The target is 4-oxalocrotonate tautomerase.

Target sequence: MPISVQVTKGLLTAKGERDVLPRVAEALLRVHGLADNAFMAPNVIGHLLVSPESESYVGGGFHSLAVIEVKVPTVTFPTAEVKQAFIGEVTDIIDTLKAGAHPRERTFVNVTYAVDGAWGIGGKAYTNEELGAAIQAAA

Starting binder sequence: GATLYYFLYRYRVYKNGERYYVFLFVFRLRKDGRLYVIEIRFRFREASERLERAVRRYFKYLRRRLERLAAA

Folding the sequences together gives this model.
């Protein structure tokens, strides 16, 4: 499950920049009960992207922001309640790791479902169903 | 053939300023060209290690019964 964390330079502490991906990955795995899953734990992956404020656009101006995107199979996050809980937790992680007075409303979190049959890992294209089955087989 | 996959979701919900601990079982069984989806939700006002173990035990019990159904 790919994670993208994009933050403006200086939004997070130096330690926060090192910690944000591990914390979001842990939350994603924990919410699904997959922390010890031998298939999924090594396949929760991501990048931290740091941009200057001059390239950070917020509602008609240039300001500090955080954008977190997570791509998941359609067999996950089955209810609005689970989505709200995860989005809230990721937002709390940013609030914990911030260096200064970053307002909560400038943290954006998206959960996107992958197109079925186009989930590539190691050159194999998984359907959402095959991916779910691989997770379960490793339980 | 038959394919079974499952998730045990664990999260918190805030309602009227109160926190609830939620466990959501999701089972998806594909068998004989049909897809069966079973969702079971439990909400608790308090959490404990004993409650967590009981919920996980019940999840494993249901999982094993569905695995037998899938194999039949």
């Amino acid at each position: 499950m790919p994670i993208s964390v994009q933050v403006t330079k200086g939004l997070l502490t130096a330690k926060g920049e090192r910690d944000v991906l591990p914390r979001v990955a842990e939350a994603l795995l924990r919410v699904h009960g997959l922390a010890d899953n031998a298939f999924m734990a090594p396949n929760v992956i991501g990048h931290l992207l740091v941009s200057p404020e001059s390239e950070s656009y917020v509602g008609g101006g240039f300001h500090s922001l955080a954008v977190i995107e997570v791509k998941v199979p359609t067999v996950t996050f089955p209810t609005a309640e689970v989505k709200q809980a995860f989005i809230g937790e990721v937002t709390d992680i940013i609030d914990t790791l911030k260096a200064g007075a970053h307002p909560r409303e400038r943290t954006f979190v998206n959960v996107t479902y992958a197109v079925d049959g186009a989930w590539g890992i190691g050159g194999k294209a998984y359907t959402n169903e095959e991916l779910g089955a691989a997770i379960q087989a490793a339980a | 053939g038959a394919t079974l996959y499952y998730f045990l979701y664990r999260y918190r919900v805030y309602k009227n300023g109160e926190r609830y601990y939620v466990f959501l079982f999701v089972f998806r069984l594909r068998k004989d060209g049909r897809l069966y989806v079973i969702e079971i939700r439990f909400r608790f006002r308090e959490a404990s290690e004993r409650l967590e173990r009981a919920v996980r035990r019940y999840f494993k019990y249901l999982r094993r019964r569905l695995e037998r159904l899938a194999a039949a």

Every structure and binding effect described here is a computational prediction, not a measurement.

In the first step, the R10E substitution was predicted to leave affinity about unchanged, so the starting design remained the running best. Arg10, on the binder's first strand, formed a backbone-to-backbone hydrogen bond with target Val31, and Glu10 kept it. Such a bond needs no particular side chain, which may explain why reversing the charge was tolerated.

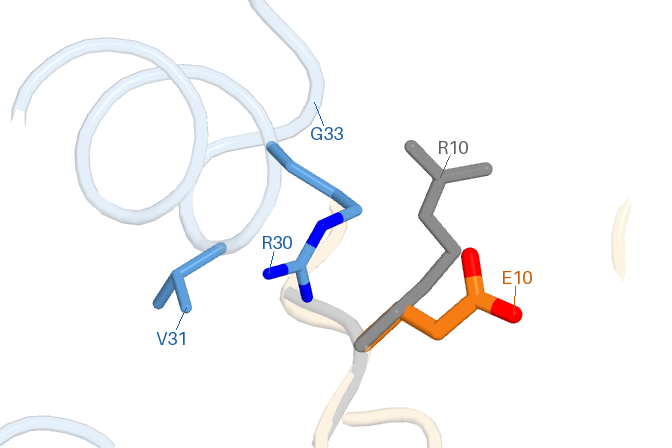
R10E beside target Arg30, Val31 and Gly33, with the old side chain in gray, the new one in orange and target residues in blue. Each close-up shows one of several predicted models, with close polar atoms joined by dashes; the text goes by what most predictions agree on, which may be fewer bonds.

Against the running best, the L8S+V13A variant won on predicted affinity and was carried forward. On the first strand, Leu8 had only grazed target Val31, His32 and Gly33, whereas Ser8 hydrogen-bonded to the His32 backbone. Ala13 rested against target Glu81, as valine had. Elsewhere, binder Thr3 and the backbone of Tyr6 gained hydrogen bonds to target Glu129 and Gln136, respectively. Neither substitution was tested alone, so neither can take the credit.

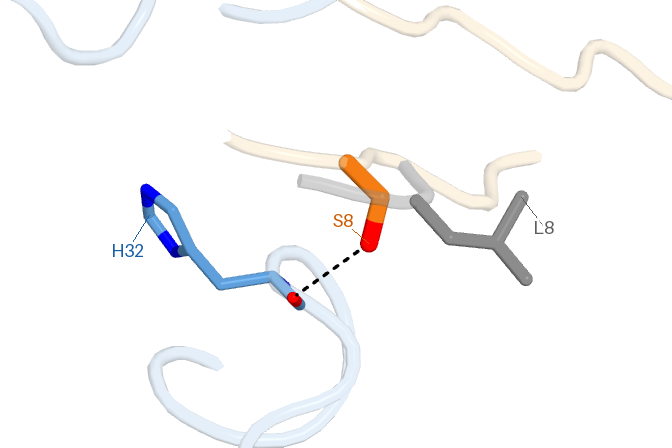
L8S with target His32.

In the Y5I variant, the modelled bond with the target was stronger than in the running best, and the substitution was kept. Binder Tyr5 had lain against Asn128, Glu129 and Gly132 on a target helix. Ile5 held only the first two, and binder Ser8 lost its new hydrogen bond. A compact, branched side chain that favors strands may suit this spot, but the contacts alone did not explain the gain.

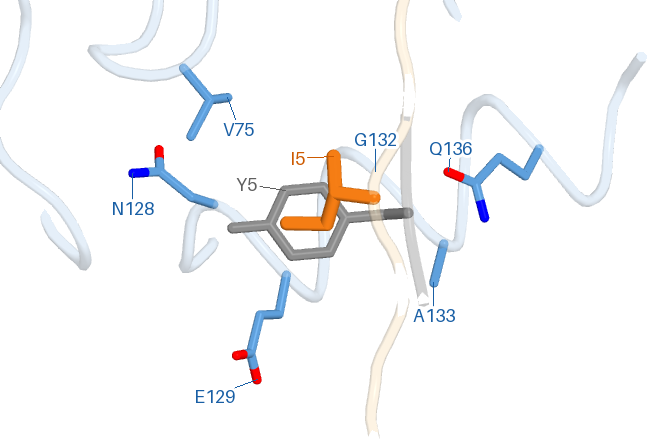
Y5I among target Val75, Asn128, Glu129, Gly132 and Gln136.

The next step assessed Y6A+A13S, which was predicted to bind far less strongly than the running best and was dropped. Tyr6 had met target Gln136 through both packing and a backbone hydrogen bond. Ala6 made no lasting contact, and binder Leu4 also lost its backbone bond to that glutamine. Ser13 added a hydrogen bond to target Glu81, apparently too little to compensate.

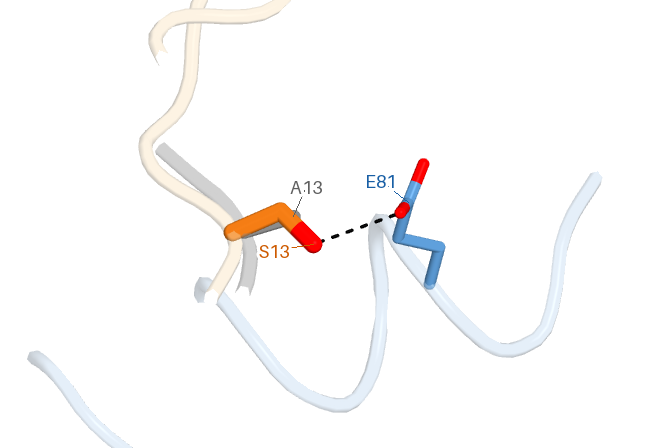
A13S next to target Glu81.

The binder with F7M+E39R was expected to bind far less avidly than the running best. Phe7 had nestled against target Val75, Thr76 and Ile135; the flexible Met7 kept the first two but traded Ile135 for His32. Position 39, on the binder's third strand, only skimmed target Pro78 with either side chain. New hydrogen bonds appeared at binder Ser8 and Tyr9, but Thr3 let go of target Glu129, suggesting a looser hold on that helix.

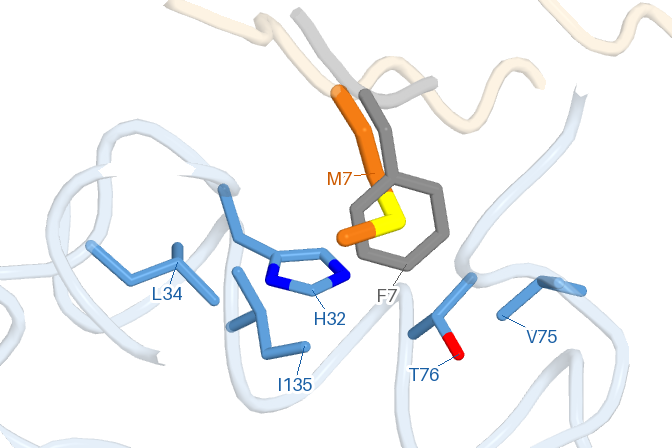
F7M surrounded by target His32, Leu34, Val75, Thr76 and Ile135.

For F7M+V22S, the computed effect on affinity was strongly detrimental. The variant could not be placed reliably on the target, leaving no new contacts to read. Val22, on the binder's second strand, had hardly reached target Glu81, so serine there may have mattered more to the strand's stability than to the interface. Loss of the Phe7 ring was also a suspect, as in the previous step.

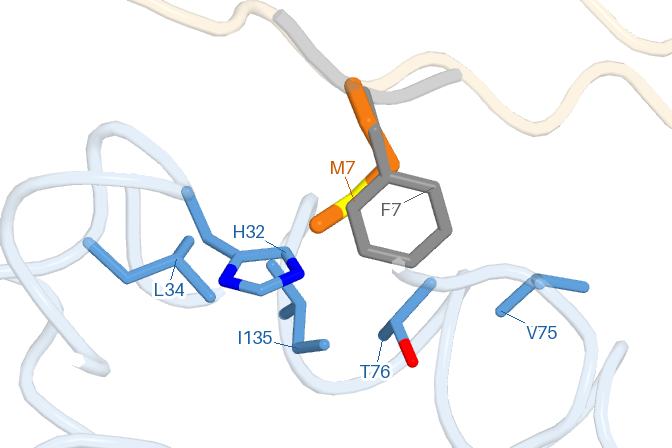
F7M with target His32, Val75, Thr76 and Ile135.

The F7N+E39Y substitutions severely compromised predicted affinity. Asn7 hydrogen-bonded to the backbone of target Val75 but gave up phenylalanine's packing, while Tyr39 settled against target Pro78. A small polar amide was probably a poor replacement for a ring on this largely nonpolar patch, although the paired change left that unproven.

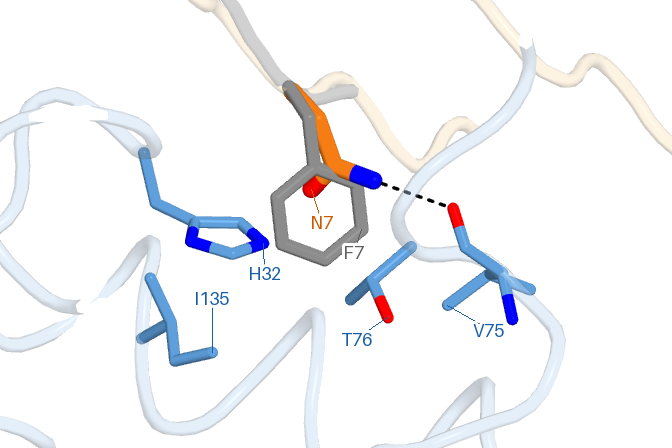
F7N near target His32, Val75, Thr76 and Ile135.

Against the running best, the L4H+I5L variant lost heavily on predicted affinity. His4 lacked the backbone hydrogen bond that Leu4 had made to target Gln136, and the one from binder Tyr6 vanished too. Leu5 touched target Val75, Asn128 and Gly132 but left Glu129. Binder Arg10 also came close to the like-charged target Arg30. Together, these changes suggested a less favorable seating of the first strand.

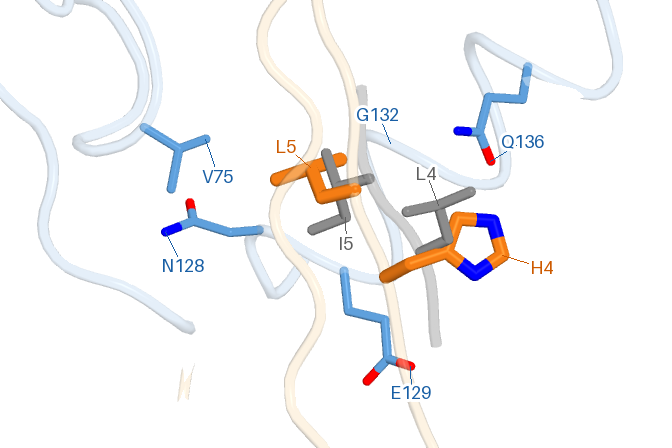
L4H+I5L beside target Val75, Asn128, Glu129, Gly132 and Gln136.

In the R28K variant, computed binding was far weaker than in the running best. Arg28, on the binder's second strand, had leaned on target Val75; with lysine, no dependable bound arrangement emerged. Both residues are positive, so charge alone was evidently not enough. Arginine's longer reach or its flat guanidinium group may have been what mattered.

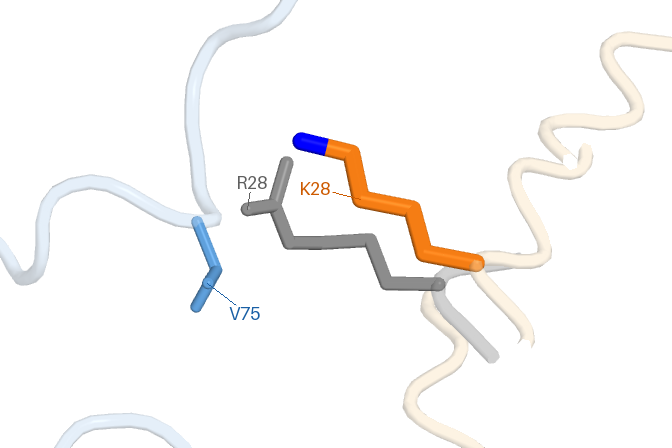
R28K with target Val75.

When Y6L+F7I was assessed, the variant was predicted to bind much less strongly than the running best. Leu6 merely brushed target Gln136, without Tyr6's backbone hydrogen bond. Ile7 kept target Val75 but lost Thr76 and Ile135. Both replacements were hydrophobic, which suggested that this stretch needed the size and shape of at least one of its aromatic rings.

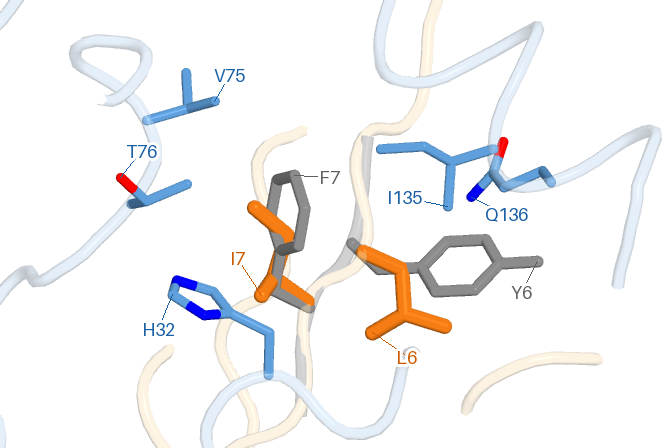
Y6L+F7I among target His32, Val75, Thr76, Ile135 and Gln136.

The binder with L4E was expected to hold the target far less avidly than the running best. The backbone hydrogen bonds from binder positions 4 and 6 to target Gln136 both disappeared. Binder Ile5 also parted from target Glu129, and Phe7 from target Ile135. Although Leu4 had bonded through its backbone, its side chain probably helped position this end of the strand in a way glutamate could not.

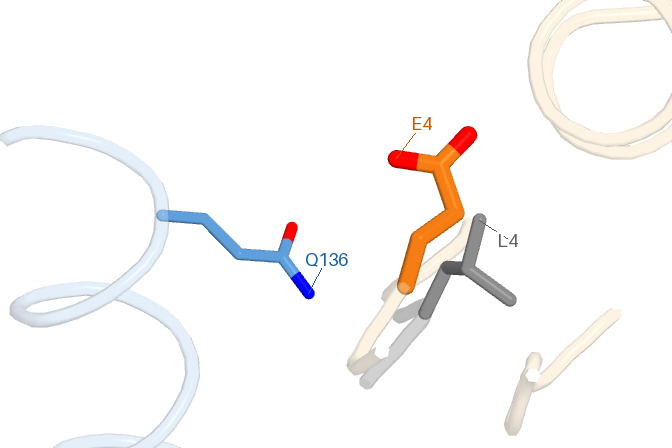
L4E next to target Gln136.

The predicted effect of Y11E+N-for-Glu substitution E39N on affinity was severely detrimental, and the variant's placement on the target was uncertain. On the first strand, Tyr11 had hydrogen-bonded to target Glu81 while lying against Glu81, Val82 and Ala85. Glutamate would remove that ring and bring a negative charge near an acidic residue. That was a plausible cause, though a contribution from binder Asn39 could not be excluded.

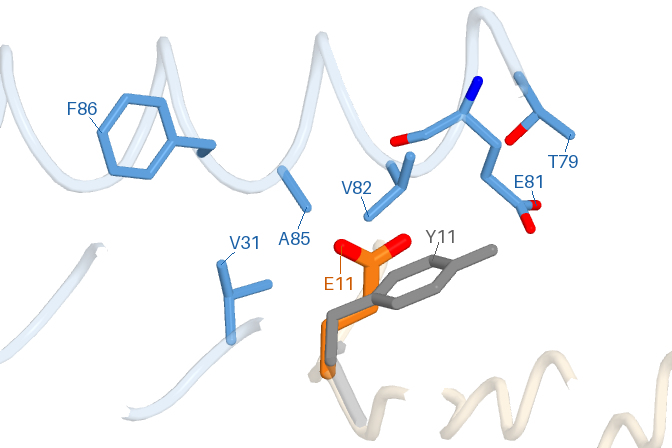
Y11E laid onto the earlier design's pose, with target Val31, Glu81, Val82 and Ala85.

The I5K+R12A substitutions sharply reduced modelled affinity and left no trustworthy picture of the complex. Ile5 had sat against target Asn128 and Glu129, while Arg12, farther along the first strand, had only glancing contact with target Ala85. Lysine might have seemed a natural partner for target Glu129, but no benefit showed, and either substitution could have caused the loss.

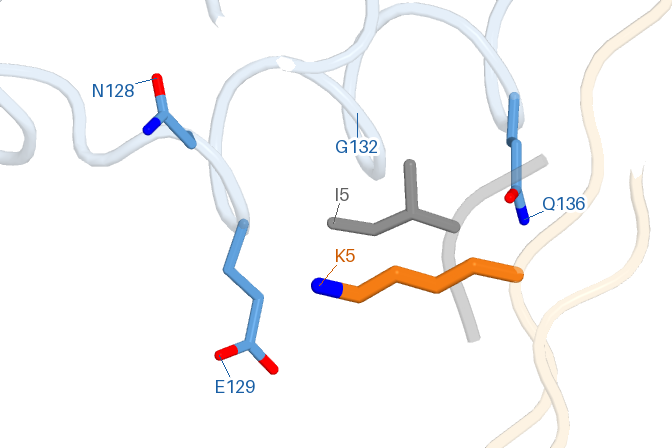
I5K near target Asn128, Glu129, Gly132 and Gln136.

Against the running best, Y6P+R28E lost by a wide margin on computed affinity, with no reliable binding geometry. Proline lacks a backbone amide hydrogen and fits strands poorly, so it probably disturbed the stretch where Tyr6 had held target Gln136. Glu28 reversed the charge of the arginine beside target Val75. Either change might have been enough.

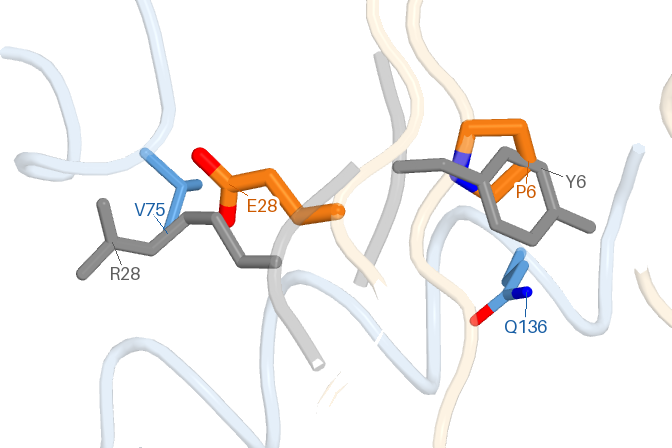
Y6P+R28E with target Val75 and Gln136.

In the S8L+V26N variant, the predicted bond with the target was stronger than in the running best, and both substitutions were carried forward. Position 8 returned to leucine, which, like the serine it replaced, only skirted target Val31, His32 and Gly33. On the second strand, Asn26 lay against target Pro78 as valine had. Binder Ile5 gained contact with target Val75, while Tyr9 lost its packing against target Phe77. These small shifts did not clearly explain the improvement.

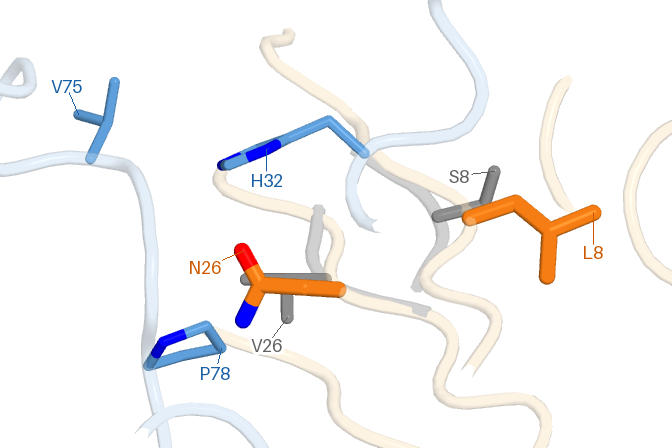
S8L+V26N beside target His32, Val75 and Pro78.

Assessed on this new background, R12M was predicted to bind far less strongly than the running best. Met12, like arginine, scarcely reached target Ala85. The losses came farther away, where binder Ile5 left target Asn128 and Phe7 left target Ile135. Arg12 may therefore have supported the strand's shape or position indirectly.

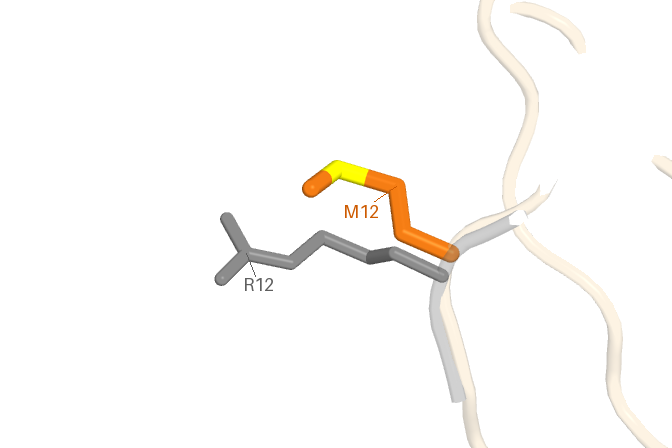
R12M, with no target residue close enough to be drawn.

The binder with V22S+R28I was expected to bind much less avidly than the running best, and its position on the target was unresolved. Both substitutions lay on the second strand. Isoleucine might in principle have replaced Arg28's contact with the nonpolar target Val75, but its effect could not be separated from that of binder Ser22, which had also appeared in an earlier losing pair.

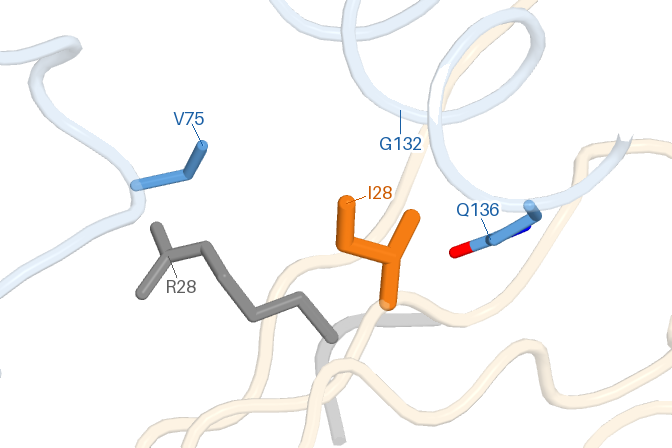
R28I laid onto the earlier design's pose, with target Val75, Gly132 and Gln136.

For R28K, now tried with Leu8 and Asn26 in place, the computed effect on affinity was again strongly detrimental. Where Arg28 had rested against target Val75, the lysine variant once more gave no credible bound structure. The same result on two backgrounds strengthened the inference that arginine supplied something beyond its charge.

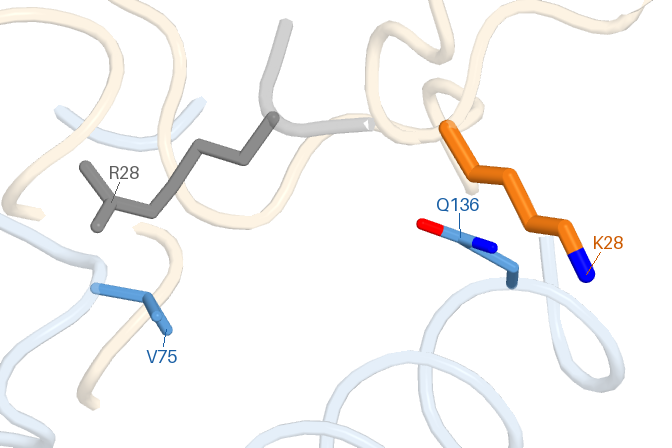
R28K laid onto the earlier design's pose, with target Val75 and Gln136.

The overall best design came from the S8L+V26N step and differed from the start by Y5I+V13A+V26N. It was predicted to bind far better than the starting design, and its interface was modelled with confidence.

Final binder sequence: GATLIYFLYRYRAYKNGERYYVFLFNFRLRKDGRLYVIEIRFRFREASERLERAVRRYFKYLRRRLERLAAA

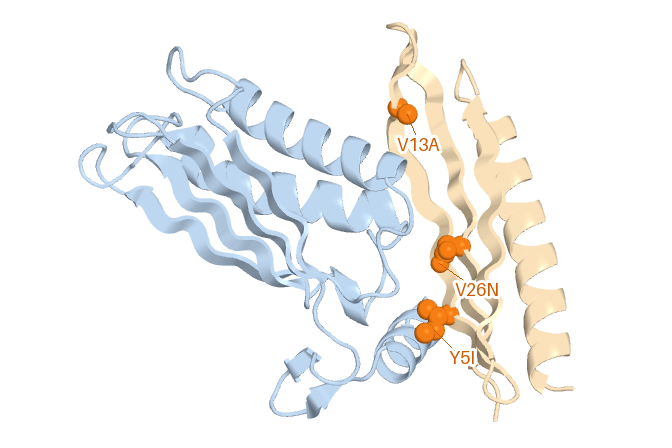
The whole final complex, with the target in pale blue, the binder in pale orange and side chains that differ from the start as orange spheres.

For this target, the predictions favor a binder whose first strand carries most of the interface. At one end, Thr3 hydrogen-bonds to target Glu129, a compact Ile5 fits against the same helix, and Leu4 and Tyr6 hold target Gln136 through their backbones. Farther along, aromatic side chains appear preferred: Phe7 against target His32, Val75, Thr76 and Ile135; Tyr9, never varied, against target Val31, His32, Pro78 and Val82; and Tyr11 against target Glu81, Val82 and Ala85. A small alanine suffices at position 13. On the other strands, the favored design keeps Arg28 beside target Val75 and Asn26 beside target Pro78, with salt bridges from binder Arg30 to target Glu129 and from binder Arg41 and Arg43 to target Glu81.

Binder positions 8 and 10 appear to tolerate some change. The predictions argue against replacing Leu4, Arg12 or Arg28, even with lysine in the last case, and, on the evidence of paired substitutions, against removing the rings at positions 6, 7 and 11 or putting serine at position 22.